Mutating a nanobody against rubredoxin

The target was rubredoxin, here a short chain rich in acidic residues. Its site comprised a helix, the loops on either side and some neighbouring strands.

Target sequence: MIKTVTMYSVVCDRCGKTFIDEFNGIGAWLDEGTAKEQAMESEWAEIGDKHYCPDCYEFDDELDEYVPKKKGGSNERA

Starting nanobody sequence: QVQLQESGGGLVQAGGSLRLSCAASGSTSSIIAMGWYRQAPGKEREFVAGIFRSGRANYADSVKGRFTISRDNAKNTVYLQMNSLKPEDTAVYYCAVTTSLYPGPRLDSERFYDYWGQGTQVTVSS

Modelled complex:
Amino acid sequence: MIKTVTMYSVVCDRCGKTFIDEFNGIGAWLDEGTAKEQAMESEWAEIGDKHYCPDCYEFDDELDEYVPKKKGGSNERA
Amino acid sequence: QVQLQESGGGLVQAGGSLRLSCAASGSTSSIIAMGWYRQAPGKEREFVAGIFRSGRANYADSVKGRFTISRDNAKNTVYLQMNSLKPEDTAVYYCAVTTSLYPGPRLDSERFYDYWGQGTQVTVSS
């Protein structure tokens, strides 16, 4: 018997990158909480119901919180 | 949305044991971590213990060796087994969970948790 299964991936809402575990190449999990825990261990963030890879968010000192990076913005870190 | 229901608090003599439970309901499939905080009268709320969905756990130094956190993912419930209780463990104990990815995941940071219970009173008499 062949069966279709539902799996969960974490995708960056800014750049479209899919989170993949560096050790085993796995990019989808049967359990949503597990997928989120793995992405969180790799510094992925959730901001306003959206998800961001490490290259697509930054810390805002005035808000004391993480925010999505602006596209084409000045004052990006070198 | 997640709702949290704590239970198991009460009055116990020093040296005794209690087991706290916290059942989560609602959108529970996305829960990443669950934890316990406590607040004694006139003190700031402090971290007690936290546990990831994977079972990886962290404890405050003041409770290591005496308290054990565990979770049942099928029931979406976290437990705190509290042994060798002391009068200084007297506090309101709060259950907390997170469903959101927060960079630099630290079970001992209040900002990490996005849903909180109402609290259950634990009183340890000398």

On the target, the helix ran from Glu32 to Glu41, with Lys36 and Met40 among its carboxylates, while the strands contributed Ala45, Glu46, His51, Tyr57 and Tyr66. Numbering is sequential along each chain, not by an antibody scheme. Mutated residues are always the nanobody's, and the partners they touch are the target's. All structures and binding changes came from computational prediction, not from measurement. Each mutant was made from, and compared with, the best design so far, the incumbent.

1. L101M and Y102R changed adjacent CDR3 residues. Leu101 had sat among the target's Lys36, Ala39, Met40, Trp44, Ala45, Glu46 and His51, with its backbone hydrogen-bonded to Glu46, while Tyr102 lay against Tyr66. The mutant was predicted to bind more tightly and became the incumbent. Met101 kept the leucine's contacts and also reached Val10, whereas Arg102 only grazed Met40 and the nanobody's Arg111 lost its salt bridge to the target's Asp64. The longer, flexible methionine may have filled the pocket better, although added positive charge could also have helped.

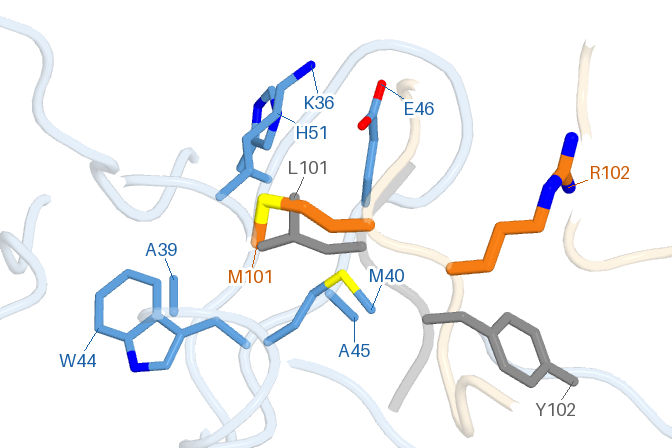
L101M and Y102R near the target's Lys36, Met40, Trp44 and Glu46, with old side chains in gray, new ones in orange and target residues in blue. Only one of the repeated predictions is pictured each time, with dashes for its possible hydrogen bonds; the text follows the consensus of the predictions, so the two can differ.

2. S29Q and I31D lay in CDR1, where Ser29 made a main-chain hydrogen bond with the target's Gly33 and Ile31 brushed the same glycine. The pair was predicted to be neutral, and the incumbent stayed. Both contacts persisted, probably because neither depended much on the side chain.

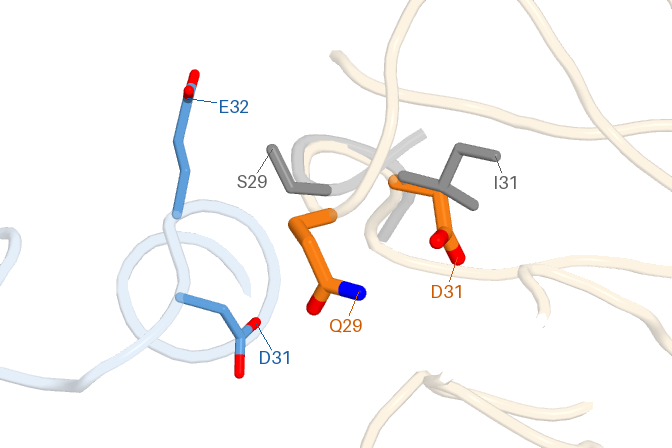
S29Q and I31D beside the target's Asp31 and Glu32.

3. T99Y and S100N altered CDR3. Thr99 had a backbone hydrogen bond to the target's Lys36, and Ser100 lightly touched Met40 and Glu46. Predicted affinity fell sharply. Tyr99 kept the bond and Asn100 rested on Glu46, but in CDR1 Ser30 lost its packing against the target's Glu32, and Ile32 against Glu37. The bulkier pair may have nudged that loop off the helix.

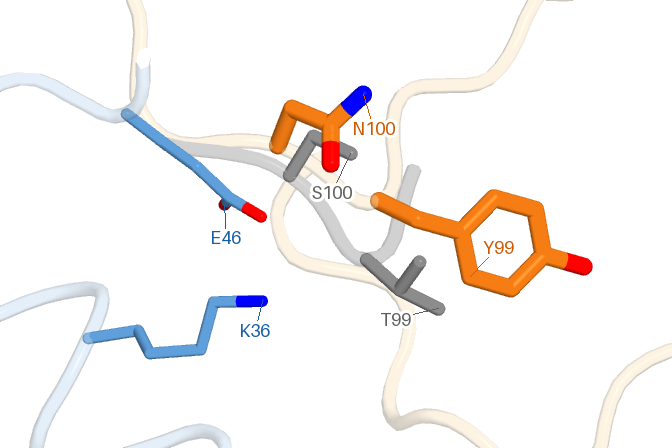
T99Y and S100N with the target's Lys36 and Glu46.

4. I31L and P103L replaced the isoleucine skimming the target's Gly33 and the CDR3 proline lying on Ala45 and Tyr66. This mutant was expected to be a much weaker binder. It could not be placed reliably on the target, so its contacts were unknown. Proline restricts the backbone, and its loss may have loosened CDR3, though I31L could have contributed.

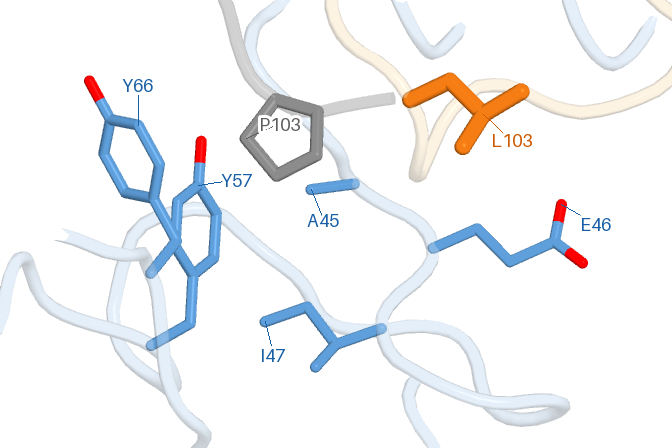
P103L, overlaid on the incumbent's pose, near the target's Ala45, Tyr57 and Tyr66.

5. I31L was next combined with M101A, which shortened the methionine lodged among the target's Val10, Met40, Trp44, His51 and their neighbours. The combination was predicted to weaken binding. Leu31 found no lasting partner. Ala101 retained the backbone bonds to Glu46 but packed only against Lys36 and Met40, and the nanobody's Phe112 came away from Met40. An emptied pocket was the likeliest cause, and new contacts from the nanobody's Ser30 and Pro103 evidently did not compensate.

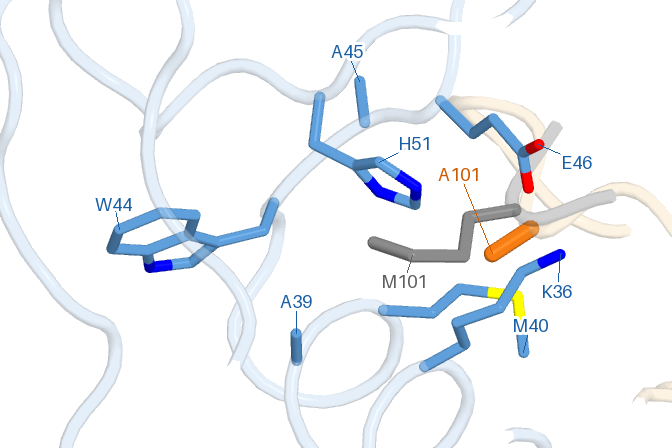
M101A among the target's Lys36, Met40, Trp44 and His51.

6. I32Y and T99K changed residues that both met the target's Lys36: Ile32 packed against it, along with Glu37 and Met40, and Thr99 bonded to it through the backbone. The pair was predicted to be strongly deleterious, and no dependable complex emerged. Tyrosine may have been too large against the helix, or the new lysine may have been repelled by Lys36.

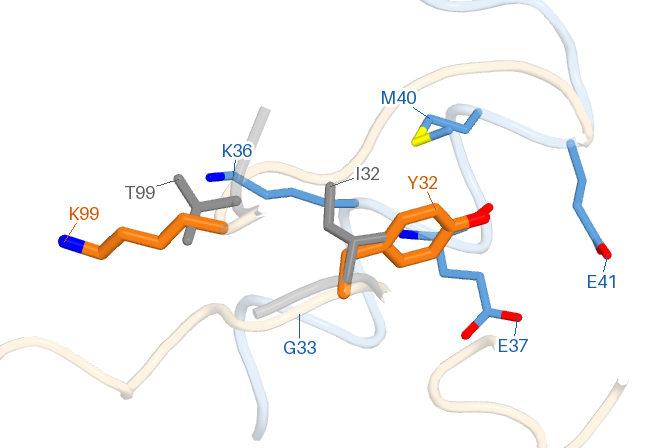
I32Y and T99K, superposed on the incumbent's pose, with the target's Lys36, Glu37 and Met40.

7. S29R, I32V and F52I spanned CDR1 and CDR2. Ser29 had bonded to the target's Gly33, Ile32 had covered Lys36, Glu37 and Met40, and Phe52 had leaned on Glu37. The mutant was predicted to bind far more weakly, with an uncertain binding mode. Shrinking both hydrophobic side chains plausibly reduced packing around Glu37, but the arginine's share could not be separated.

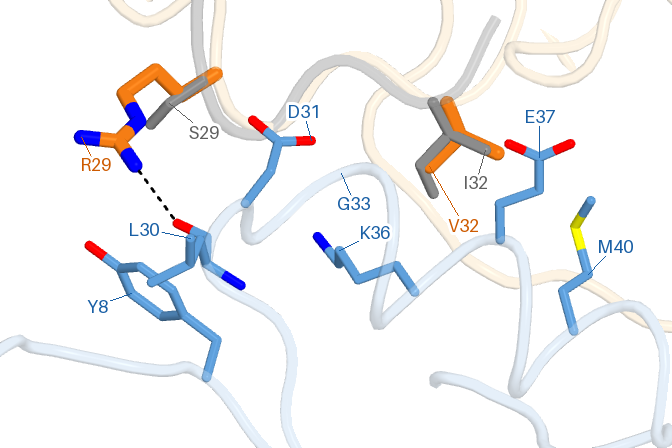
I32V and S29R near the target's Asp31, Gly33, Lys36 and Glu37.

8. F52K and R53H fell in CDR2. Phe52 rested on the target's Glu37, while Arg53 packed against Asp31 and Gly33, formed a salt bridge with Asp31 and made a backbone hydrogen bond to Glu37. Predicted affinity dropped steeply, and the nanobody's position was left unresolved. Histidine, shorter and mostly uncharged, was probably a poor partner for Asp31, and lysine offered no flat ring for packing.

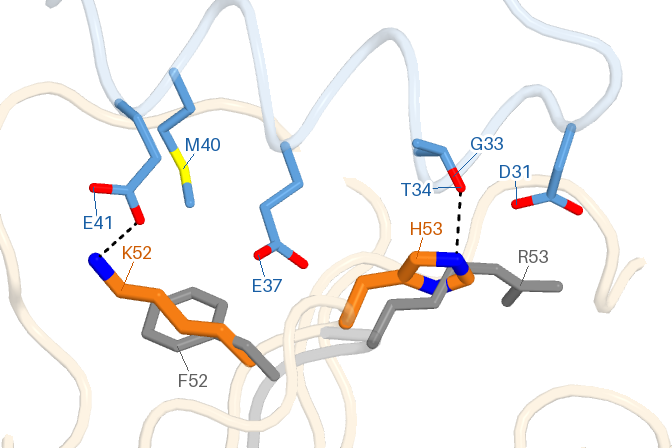
R53H and F52K with the target's Asp31, Gly33 and Glu37.

9. A57T and R102K changed a CDR2 alanine with no consistent target contact and the arginine that grazed the target's Met40. They were predicted to be beneficial, and both were carried forward in a new incumbent. Thr57 remained out of contact and Lys102 was just as peripheral, although the nanobody's Ser100 regained its packing on Glu46. These contacts did little to explain the gain.

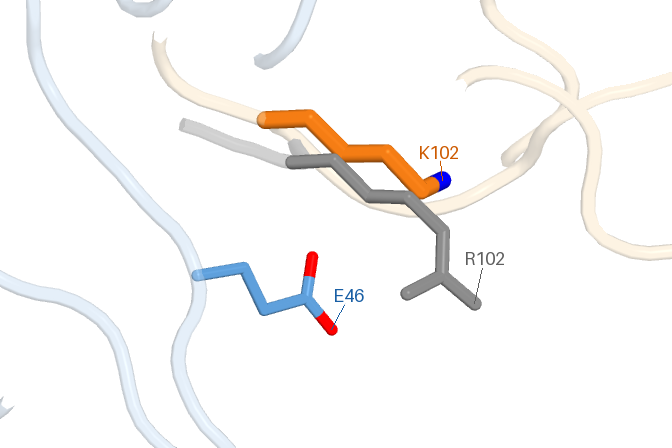
R102K beside the target's Glu46.

10. F52Y, T98N and S100T came together. Phe52 now touched the target's Glu37 and Met40, Thr98 had no regular partner, and Ser100 lay on Glu46. Predicted affinity rose, making this mutant the incumbent. Tyr52 packed on Glu37 alone, Asn98 stayed clear of the target and Thr100 remained on Glu46, while the nanobody's unchanged Arg106 gained a salt bridge to Glu43. A subtle resettling of CDR3 may have helped, but no single mutation could be credited.

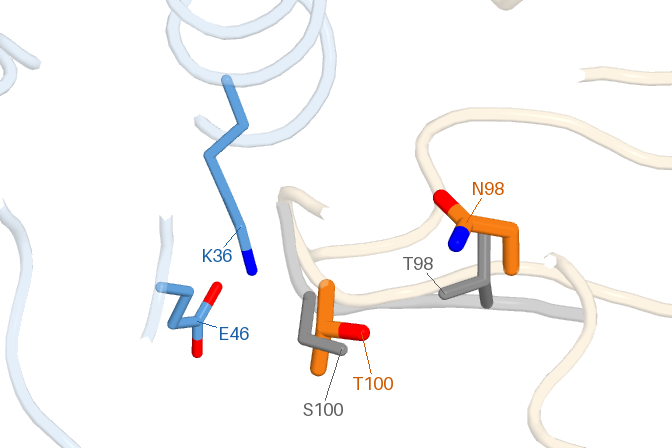
S100T and T98N with the target's Lys36 and Glu46.

11. S30N, R53Y and F112R replaced a serine at the fringe of the target's helix, the arginine paired with Asp31, and a CDR3 phenylalanine resting on Met40. The mutant was expected to be a far weaker binder. Asn30 stayed marginal and Arg112 still touched Met40. Tyr53 hydrogen-bonded to Asp31 and packed on it, Gly33 and Thr34, but the salt bridge and the backbone bond to Glu37 were gone. Elsewhere, the nanobody's Ser29 and Arg106 lost backbone bonds to the helix, and Met101 no longer reached Val10. Losing the charge pair may have unsettled the whole interface, as may exchanging an aromatic ring for a charge beside Met40.

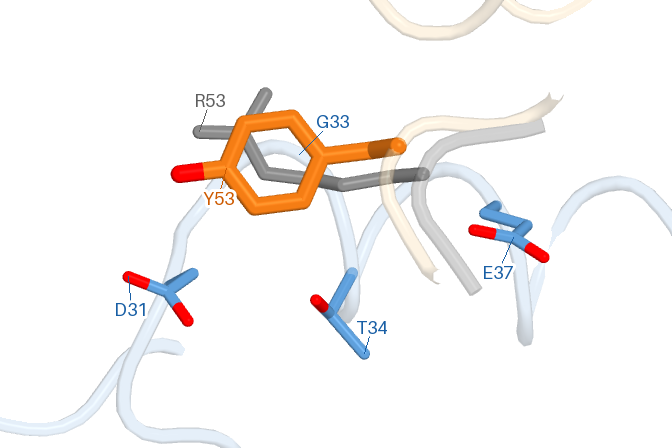
R53Y with the target's Asp31, Gly33, Thr34 and Glu37.

12. I31T and R106H altered the isoleucine near the target's Gly33 and a CDR3 arginine that packed on Met40, hydrogen-bonded to its backbone and paired with Glu43. Predicted affinity was essentially unchanged, so the incumbent remained. Thr31 still skimmed Gly33, His106 kept only the Met40 packing, and the nanobody's Ser30 gained contact with Lys36. The Glu43 salt bridge therefore seemed dispensable, and was probably not the main source of the gain in mutant 10.

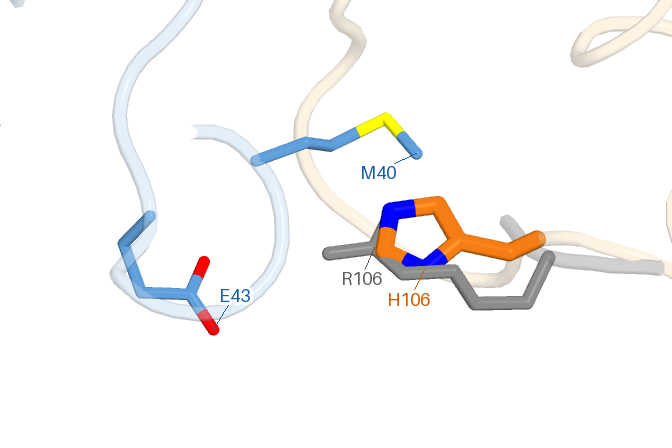
R106H with the target's Met40 and Glu43.

13. I31R, T100L and F112V changed residues that respectively brushed the target's Gly33, lay on Glu46 and packed against Met40. They were predicted to weaken binding greatly, and gave no trustworthy model of the complex. Leucine may have fitted poorly beside the carboxylate, or valine fallen short of Met40; the arginine could not be excluded either.

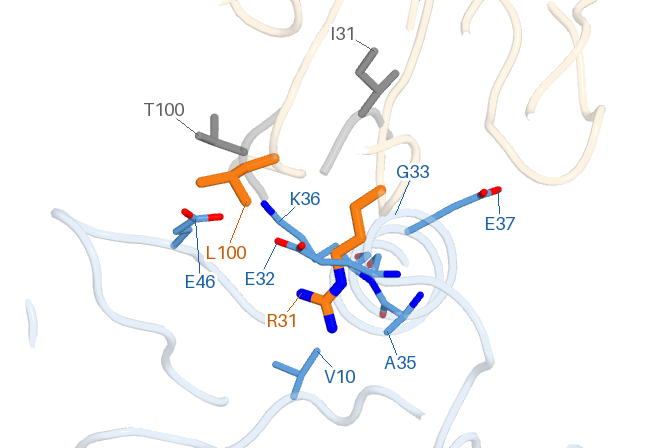
T100L and I31R, overlaid on the incumbent's pose, near the target's Gly33, Lys36 and Glu46.

14. Y52H, R56N and P103F affected CDR2 and CDR3. Tyr52 had packed on the target's Glu37, Arg56 had formed salt bridges with Glu37 and Glu41, and Pro103 had nestled against Ala45, Tyr57 and Tyr66. The set was predicted to be highly deleterious, with no settled orientation on the target. Removing a positive charge from the acidic helix and replacing the compact proline with a large ring were both plausible causes.

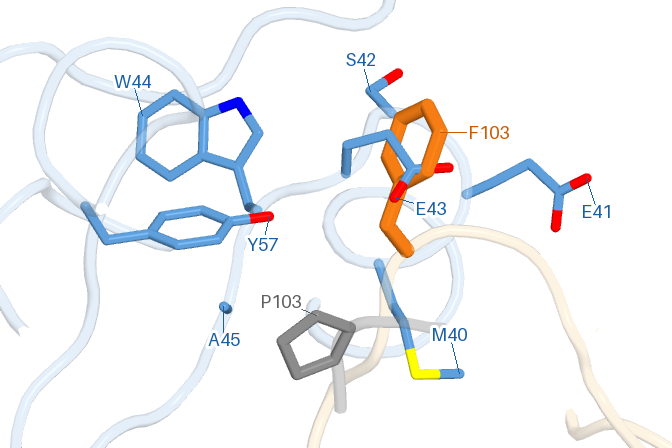
P103F, superposed on the incumbent's pose, with the target's Met40, Trp44, Ala45 and Tyr57.

15. S29D, S30R and Y52R replaced a serine hydrogen-bonded to the target's Glu32 and Gly33, its loosely engaged neighbour, and the tyrosine on Glu37. The mutant was predicted to bind much more weakly and could not be docked with confidence. Asp29 may have repelled Glu32. As in mutant 8, a basic residue at position 52 brought no evident benefit despite the nearby glutamates.

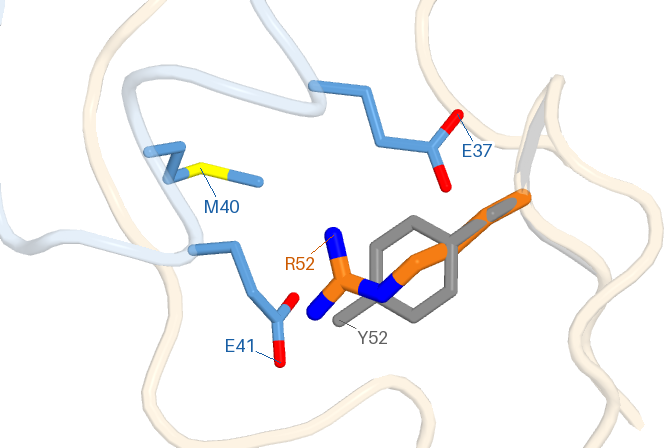
Y52R, laid onto the incumbent's pose, with the target's Glu37, Met40 and Glu41.

16. R56K and T99S exchanged the arginine bridging the target's Glu37 and Glu41 and the threonine whose backbone bonded to Lys36. They were predicted to be neutral and were not retained. Lys56 paired with Glu41 alone, and Ser99 kept the backbone bond. A positive charge at 56 and a small side chain at 99 apparently sufficed.

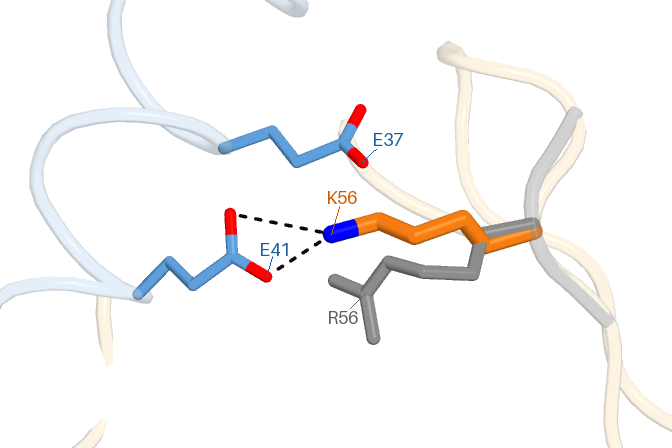
R56K with the target's Glu37 and Glu41.

17. S54N and T99H changed a CDR2 serine that held the target's Glu37 through backbone and side-chain hydrogen bonds, and the threonine at Lys36. Predicted affinity fell. Asn54 kept its bonds and added packing on Glu37, His99 still bonded to Lys36, and the nanobody's Ile32 regained Met40. However, its Ser29 lost the hydrogen bond to Glu32, and Arg56 the salt bridge to Glu37. The larger residues may have displaced their neighbours, in keeping with the earlier mutants enlarged at 99.

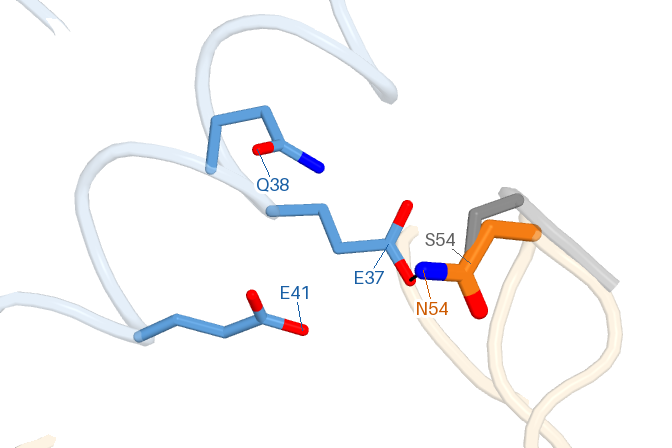
S54N with the target's Glu37, Gln38 and Glu41.

18. I32R and R56W replaced the isoleucine packed on the target's Lys36 and Glu37 and the arginine paired with Glu37 and Glu41. The mutant was expected to be a much weaker binder, and its placement was too uncertain to assign contacts. Arg32 would have brought bulk and like charge close to Lys36, and tryptophan could form no salt bridge; either might account for the loss.

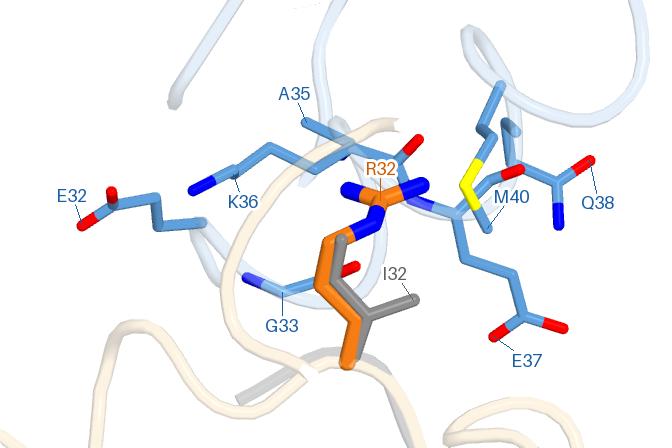
I32R, overlaid on the incumbent's pose, with the target's Lys36, Glu37 and Met40.

19. S29R and R56F changed the serine bonded to the target's Glu32 and Gly33 and, again, the arginine facing Glu37 and Glu41. The pair was predicted to weaken binding severely, leaving no well-defined complex. Loss of the charge at 56 fitted the asparagine and tryptophan results, although S29R had also appeared in mutant 7 and remained a suspect.

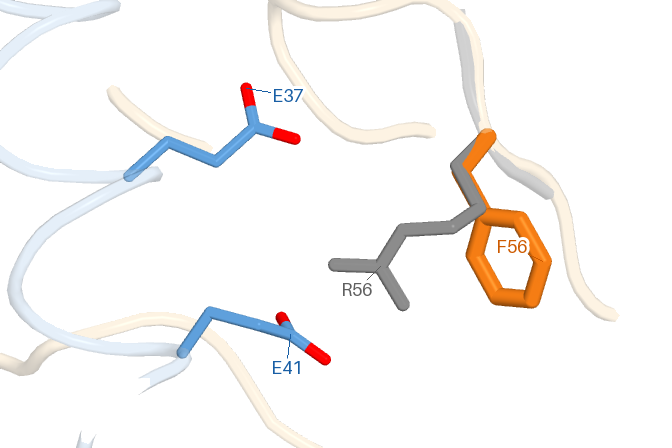
R56F, superposed on the incumbent's pose, with the target's Glu37 and Glu41.

The best design was mutant 10, which differed from the start by F52Y, A57T, T98N, S100T, L101M and Y102K. It was predicted to bind far more tightly than the starting nanobody, with a confidently modelled interface.

Final nanobody sequence: QVQLQESGGGLVQAGGSLRLSCAASGSTSSIIAMGWYRQAPGKEREFVAGIYRSGRTNYADSVKGRFTISRDNAKNTVYLQMNSLKPEDTAVYYCAVNTTMKPGPRLDSERFYDYWGQGTQVTVSS

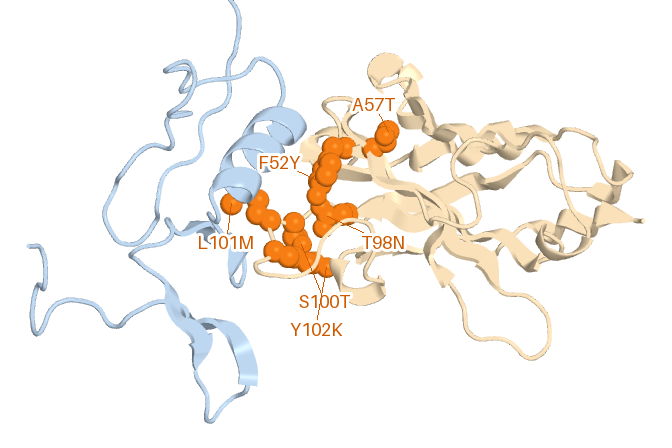
The final complex, with the target in pale blue, the nanobody in pale orange and side chains that differ from the start as orange spheres.

The predictions favored a binder that combined a filled pocket with a close fit along the acidic helix, though mutations always came in groups and each position's role was inferred. In CDR3, they favored a long hydrophobic side chain at 101, with methionine reaching the target's Val10, Trp44 and His51 and its backbone bonded to Glu46. Around it, they favored serine or threonine at 99 and 100, proline at 103 against Ala45, Tyr57 and Tyr66, and phenylalanine at 112 on Met40.

Along the helix, the preferred nanobody residues were isoleucine at 32, tyrosine or phenylalanine at 52, serine at 54 for Glu37, arginine at 53 for Asp31, and arginine or lysine at 56 for Glu41. Positions 29, 31 and 106 tolerated some polar substitutions. The changes to avoid, on these predictions, were truncating 101, enlarging 99, replacing Ile32 or Pro103, and removing the charge at 53 or 56. Despite the target's acidity, positive charge was no general remedy: every mutant that added it in CDR1 or at 52 was predicted to bind much more weakly.